Side-chain replacements in a minibinder against a lipoyl-binding domain-containing protein

The target is a lipoyl-binding domain-containing protein from Betaproteobacteria.

Target sequence: MNNDKLLLTKDHIWIKPLEGNHIQVGVSDYAQDLLGDIVFIELKENEQISSGDPFGVIESVKTASDLVSPCDLKITRINSELLDNLTDVNDRPYESWICEVEALSSYETMSIDEYEKLVG

Starting binder sequence: QYLYRENTLVQFVDKNGRVLNVLATVYRDEEYDEYIVDAEEGTTYVVDAEDVEEEDGVIFVYLR

Predicted structure:
């Protein structure tokens, strides 16, 4: 996947814009490294989530972390193939979209270069 | 001017790598060679078309 179009949040969510107000989301390389081996992802389907609230939970062998919403959003599609092969989140995080969402409000992000300065 | 796109994200990219992702209705004004970005929160941005790019259905506005 071409990473030069990826946008990231301070909560380690990457965002790939699609057409209109639809976006794909996943976790950054930094986040997967801190979490360790991913064993479960729970997503809040069929509800509208407010900015700053979790749209899901990602669990590793060590810990669990909230997937923090960058904006008001509603999940429109889950990546069921990823959920059946979660090692891809660890091995190829920027190719491993977790879900697609409809963005219902504006939001701020940073480029991958700026993000890497923040976490590095 | 005419309606170009409705209910769409417009990405304002500054020179430091910050991106403001604005949910908006976009109009094209060919007389002045501008785009009008009418944000859902009420702000209106008027941008020169030379600063606007579109790729894969995503609208980018590059700030100088």
């Amino acid at each position: 996947m071409n990473n030069d179009k990826l946008l990231l949040t301070k909560d380690h969510i990457w965002i790939k814009p699609l057409e209109g107000n639809h976006i794909q989301v996943g976790v950054s390389d930094y986040a997967q490294d801190l979490l360790g081996d991913i064993v479960f992802i729970e997503l809040k389907e069929n509800e509208q989530i407010s900015s700053g609230d979790p749209f899901g939970v990602i669990e590793s062998v060590k810990t669990a972390s909230d997937l923090v919403s960058p904006c008001d959003l509603k999940i429109t599609r889950i990546n069921s193939e990823l959920l059946d092969n979660l090692t891809d989140v660890n091995d190829r995080p920027y190719e491993s979209w977790i879900c697609e969402v409809e963005a219902l409000s504006s939001y701020e992000t940073m480029s991958i270069d700026e993000y890497e300065k923040l976490v590095g | 001017q005419y309606l170009y796109r409705e209910n769409t994200l417009v990405q304002f990219v500054d020179k430091n790598g910050r991106v403001l992702n604005v949910l908006a209705t976009v109009y094209r004004d060919e007389e002045y060679d501008e785009y009008i970005v009418d944000a859902e929160e009420g702000t209106t941005y008027v941008v020169d078309a030379e600063d606007v790019e579109e790729e894969d259905g995503v609208i980018f506005v590059y700030l100088r």

All structures and outcomes described here are computed predictions, not measurements.

1. As a variant of the starting design, the mutant with N21Y and D56W is predicted to be a far weaker binder. Originally, binder N21 pairs its backbone with target Y107 and hydrogen-bonds to target T109, while binder D56 forms a salt bridge with target K5. The mutant cannot be placed reliably on the target. Aromatic bulk may be responsible, at either position.

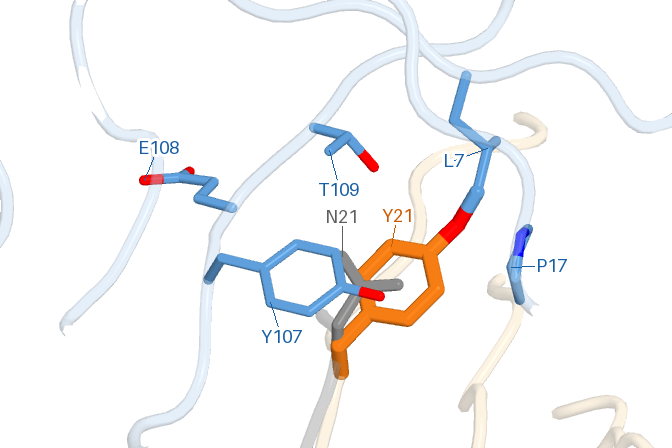
Binder replacement N21Y near target L7, P17, Y107, E108 and T109, with the old side chain gray, the new one orange and target residues blue. Each close-up shows one of several predicted models, with close polar atoms joined by dashes; the discussion ignores those that don't recur across predictions.

2. The next mutant carries N21S alone, and its predicted affinity improves greatly. Serine keeps the backbone pairing and packing with target Y107 but gives up asparagine's hydrogen bonds to the Y107 backbone and T109. Binder V19 also loses a hydrogen bond to T109. Since contacts are lost, the gain may come from a smaller side chain fitting more easily between the paired strands. This mutant becomes the current lead.

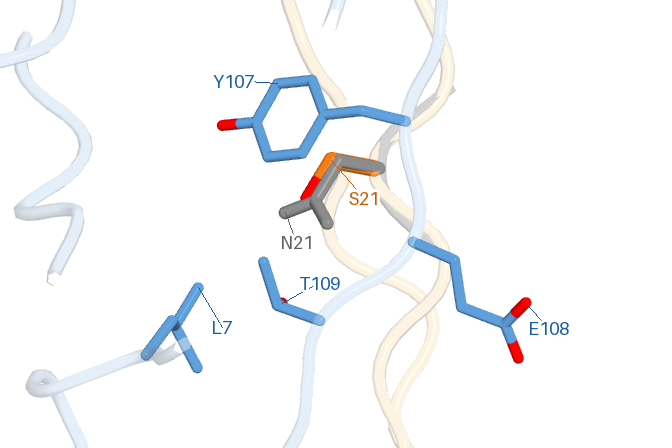
Binder replacement N21S with target L7, Y107, E108 and T109.

3. Predicted affinity after Q11S and S21F is sharply reduced. In the current lead, binder Q11 rests against target P17 and binder S21 against target Y107; the mutant has no dependable binding geometry. A second poor result with a ring at position 21 suggests crowding, although shortening residue 11 may contribute.

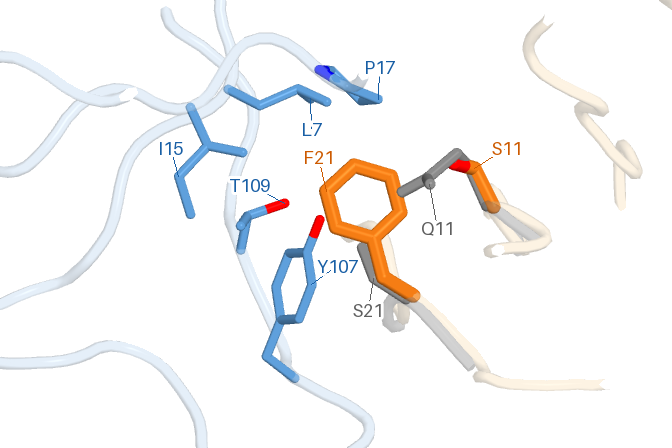
Binder replacements S21F and Q11S with target L7, I15, P17, Y107 and T109.

4. As a variant of the current lead, L23I is expected to bind far more weakly. Binder L23, on the second strand, lies against target L104 and S105 and hydrogen-bonds through its backbone to S106. With isoleucine, no reliable complex emerges. Isoleucine is the same size but branches nearer the backbone, so this target loop appears sensitive to shape.

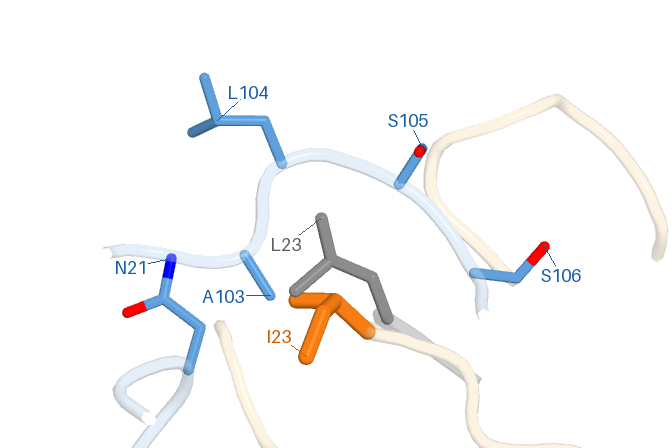
Binder replacement L23I with target N21, A103, L104, S105 and S106.

5. With L20I and G57Y together, predicted affinity worsens greatly. Binder L20 only grazes target Y107 and E108, and binder G57, in a loop, only grazes target E19. The mutant's placement is uncertain, and such light contacts do not explain the loss.

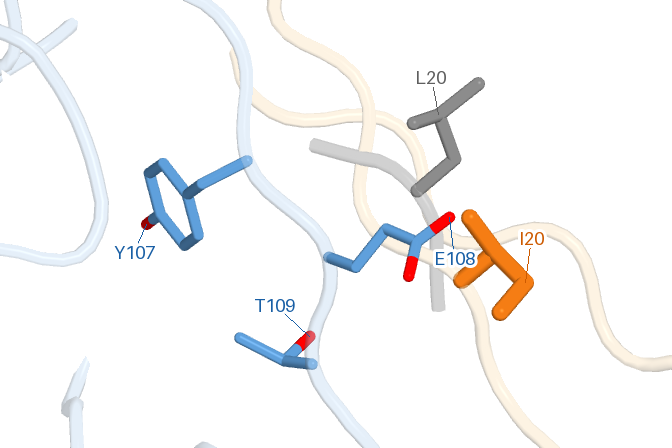
Binder replacement L20I with target Y107, E108 and T109.

6. Affinity after E40R and D56E, both in binder loops, is predicted to be reduced. Binder residue 40 just brushes target L104 before and after, while the longer E56 loses the salt bridge that D56 makes with target K5. That loss is a plausible cause, but the charge reversal at position 40 cannot be excluded.

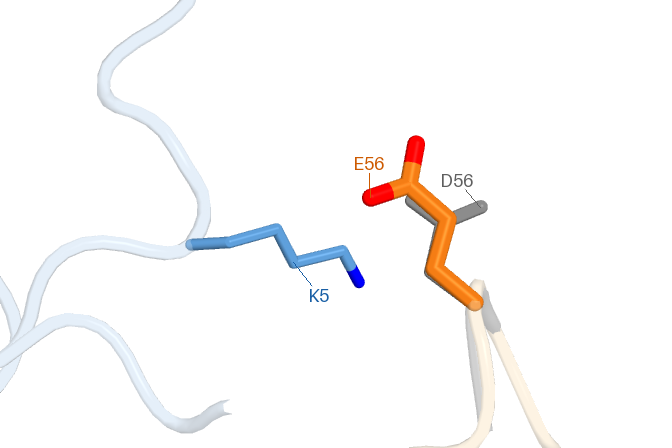
Binder replacement D56E with target K5.

7. The L23T mutant is modelled as a far weaker binder than the current lead. Threonine abandons target L104, S105 and S106 for target N21, and the binder shifts. Binder L9 gains contact with target P17 and binder V19 regains its hydrogen bond to target T109, but binder T8 and L9 lose their hydrogen bonds to target G20. Leucine seems to help position the neighbouring strand as well as its own.

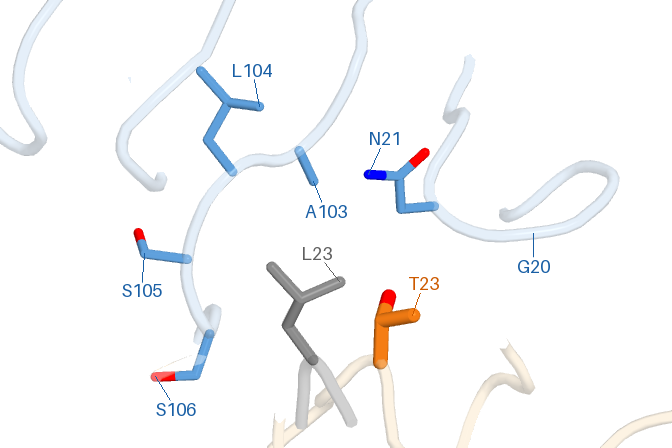
Binder replacement L23T with target G20, N21, A103, L104, S105 and S106.

8. With R18K, predicted affinity is roughly maintained. Both side chains are long and positive, and both merely skim target E108, T109 and M110 from the binder's second strand. The current lead keeps arginine.

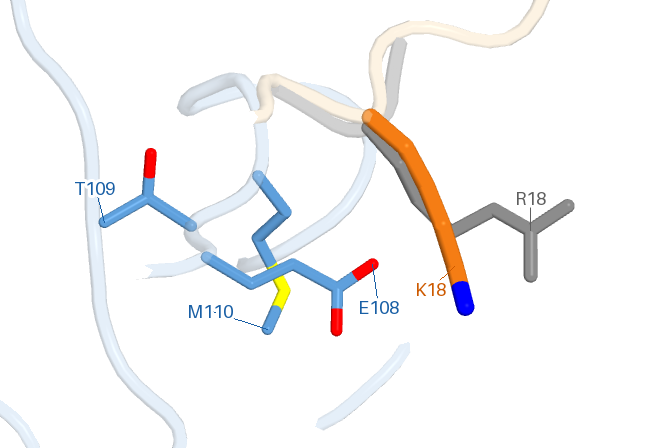
Binder replacement R18K with target E108, T109 and M110.

9. Predicted affinity after S21Q is greatly reduced. Glutamine keeps serine's contacts with target Y107, adds a backbone hydrogen bond to target S106, and both touches and hydrogen-bonds to target T109. Binder V19 also recovers its bond to T109. The added contacts do not explain the decline, but every larger residue tried here fares worse than serine, which suggests that space is limited.

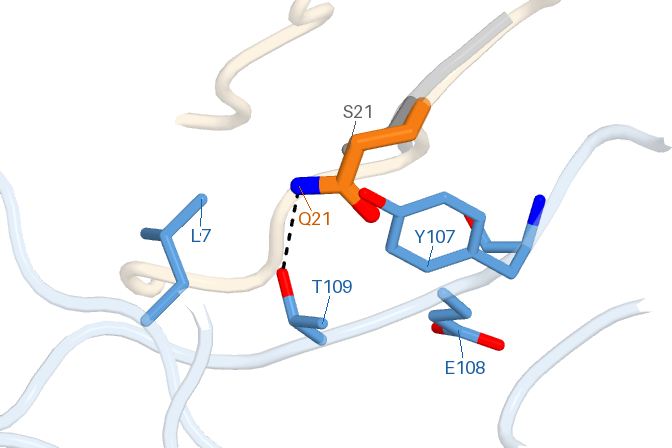
Binder replacement S21Q with target L7, Y107, E108 and T109.

10. The mutant with L9F and E55F is predicted to bind far more weakly than the current lead. Binder F9 keeps leucine's contacts with target G20, N21, A103 and Y107 and also reaches S105. Binder F55 still touches target K5 but cannot form a salt bridge, a role that binder E53 takes up. Despite some other new contacts, binder T8 loses its hydrogen bond to target G20, and binder L23 leaves target L104 and S105. The ring at position 9 may displace these neighbours, though its effect is not isolated.

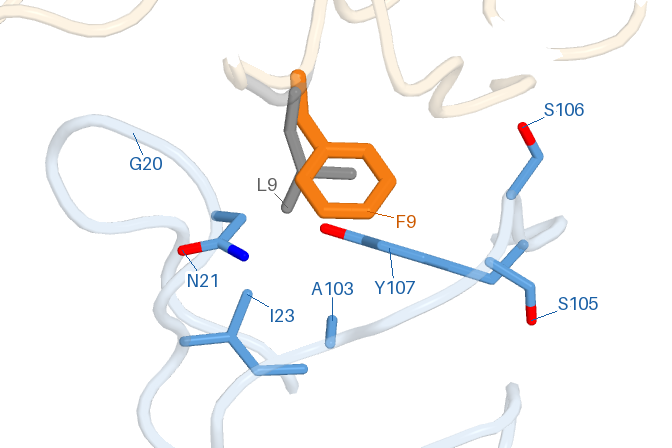
Binder replacement L9F with target G20, N21, I23, A103, S105, S106 and Y107.

11. With V58Y, predicted affinity worsens markedly. Binder V58, on the sixth strand, sits against target P17 and L18. Tyrosine keeps these contacts, reaches target K5 and hydrogen-bonds to the P17 backbone. These gains do not account for the outcome; the ring may be too large for the site.

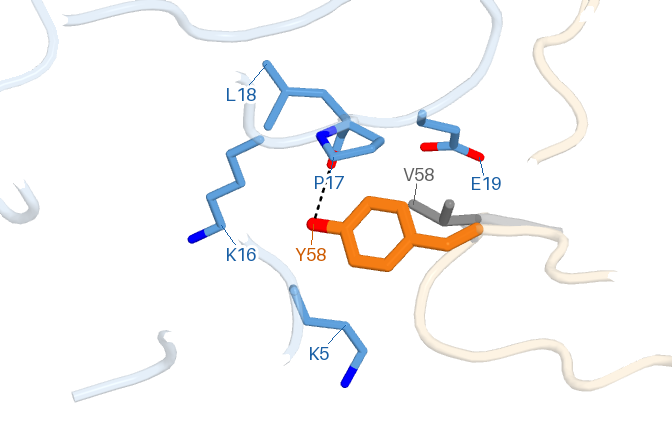
Binder replacement V58Y with target K5, K16, P17, L18 and E19.

12. Predicted affinity after E55D is essentially unchanged. Binder E55, on the fifth strand, forms a salt bridge with target K5, which the shorter aspartate hardly reaches. This bridge therefore seems dispensable, at least while the negative charge remains. The current lead keeps glutamate.

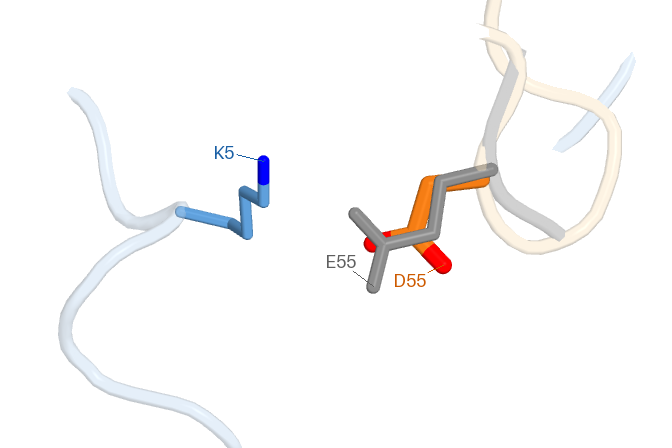
Binder replacement E55D with target K5.

13. As a variant of the current lead, V58I is predicted to be a weaker binder. Isoleucine meets target P17 and L18 just as valine does, so the contacts offer no explanation. The smaller penalty than with tyrosine is consistent with a cost that rises with size.

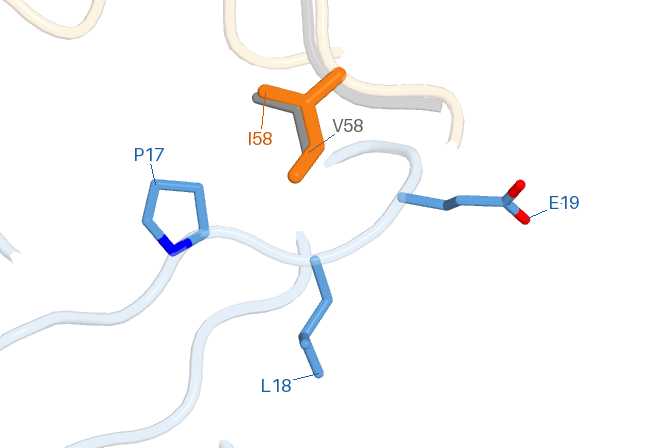
Binder replacement V58I with target P17, L18 and E19.

14. With Q11H and E41D together, predicted affinity improves greatly. Binder H11, on the first strand, lies against target P17 as glutamine did, and binder residue 41 has no persistent target contact in either form. The flat imidazole may fit the proline ring better, but the contacts are unchanged and neither replacement is tested alone. Both are carried into the current lead.

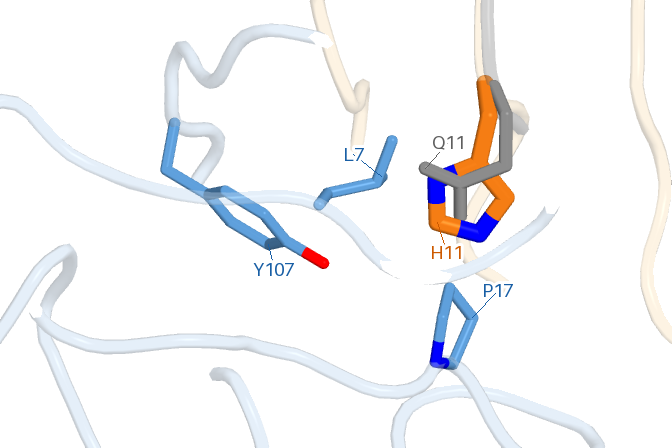
Binder replacement Q11H with target L7, P17 and Y107.

15. Affinity after G57Y alone is predicted to be about the same. Binder G57 lightly touches target E19 and G20, whereas tyrosine settles against E19 without evident benefit, so glycine is retained. This tolerance points to L20I as the cause of the loss in mutant 5, although the current lead has changed since then.

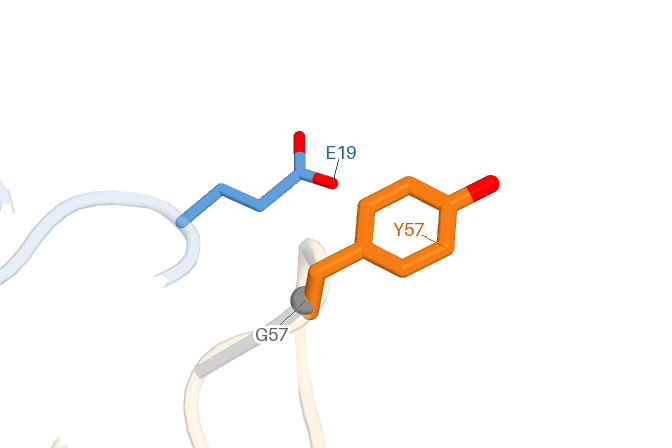
Binder replacement G57Y with target E19.

16. The mutant with L23F and E55R is expected to be a far weaker binder than the current lead. Binder F23 touches target N21, L104 and S105 but loses the backbone hydrogen bond to S106. Binder R55 turns the salt bridge with target K5 into a meeting of like charges. Binder V19 and L20 gain contact with target M110 and E108 respectively, while binder T8 and L9 lose their bonds to target G20, as with L23T. Both poor fit and repulsion may contribute.

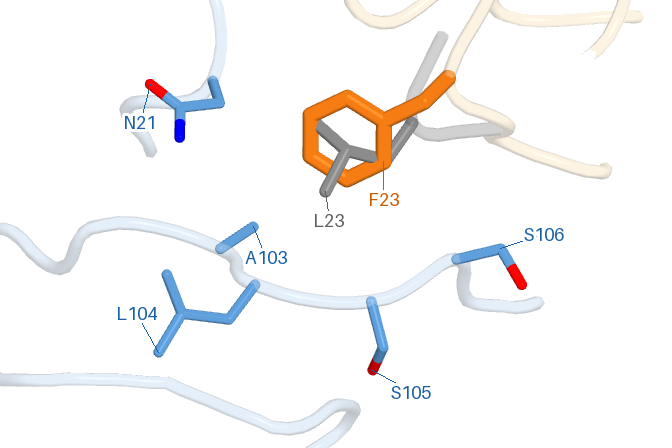
Binder replacement L23F with target N21, A103, L104, S105 and S106.

17. With V22A, predicted affinity is about maintained. Valine and alanine each make only glancing contact with target S106, so this second-strand side chain appears to contribute little. The current lead keeps valine.

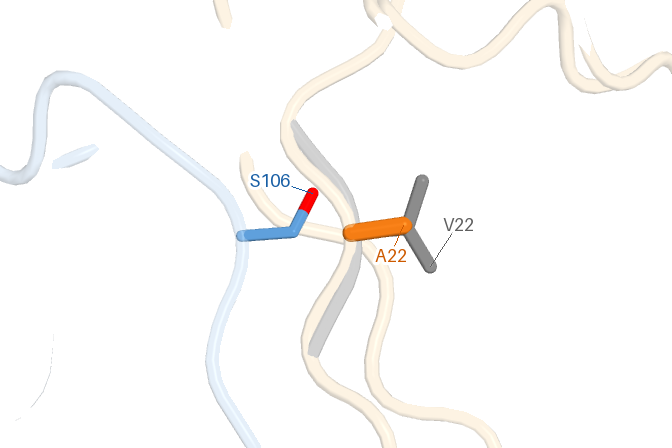
Binder replacement V22A with target S106.

The best design overall is mutant 14, which carries Q11H, N21S and E41D. It has a confidently modelled interface and is predicted to bind far better than the starting design.

Final binder sequence: QYLYRENTLVHFVDKNGRVLSVLATVYRDEEYDEYIVDAEDGTTYVVDAEDVEEEDGVIFVYLR

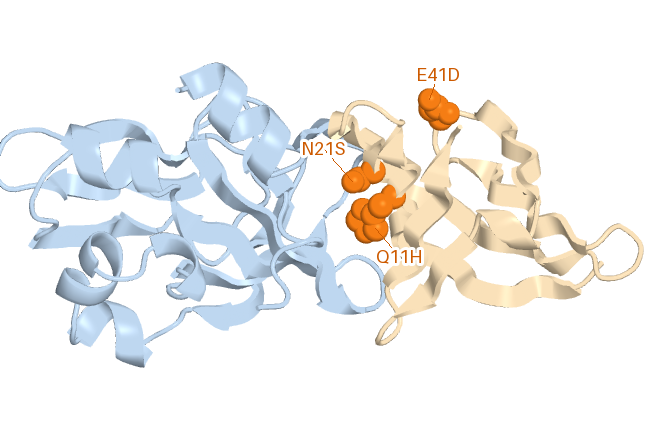
The final complex, with the target pale blue, the binder pale orange and the side chains that differ from the start shown as orange spheres.

Against this target, the predictions favor a binder built around backbone pairing. Binder G17, V19 and S21 pair with target S111, T109 and Y107, while binder T8 and L9 hydrogen-bond to target G20. Around this frame, they favor a small serine at binder position 21, leucine at 23 against target L104 and S105, and a compact valine at 58 against target P17 and L18. Leucine at 9, against target A103 and Y107, and histidine at 11, against target P17, are also preferred, although the evidence comes only from paired replacements. Acidic binder residues at 55 and 56 appear to suit target K5, though the salt bridge from 55 is not essential. Binder positions 18, 22 and 57 tolerate the single replacements tried.

The predictions disfavor larger residues at binder positions 21 and 58, even when they add hydrogen bonds, and isoleucine or threonine at 23. Less certainly, they also disfavor phenylalanine at 9 or 23, isoleucine at 20 and a positive charge facing target K5.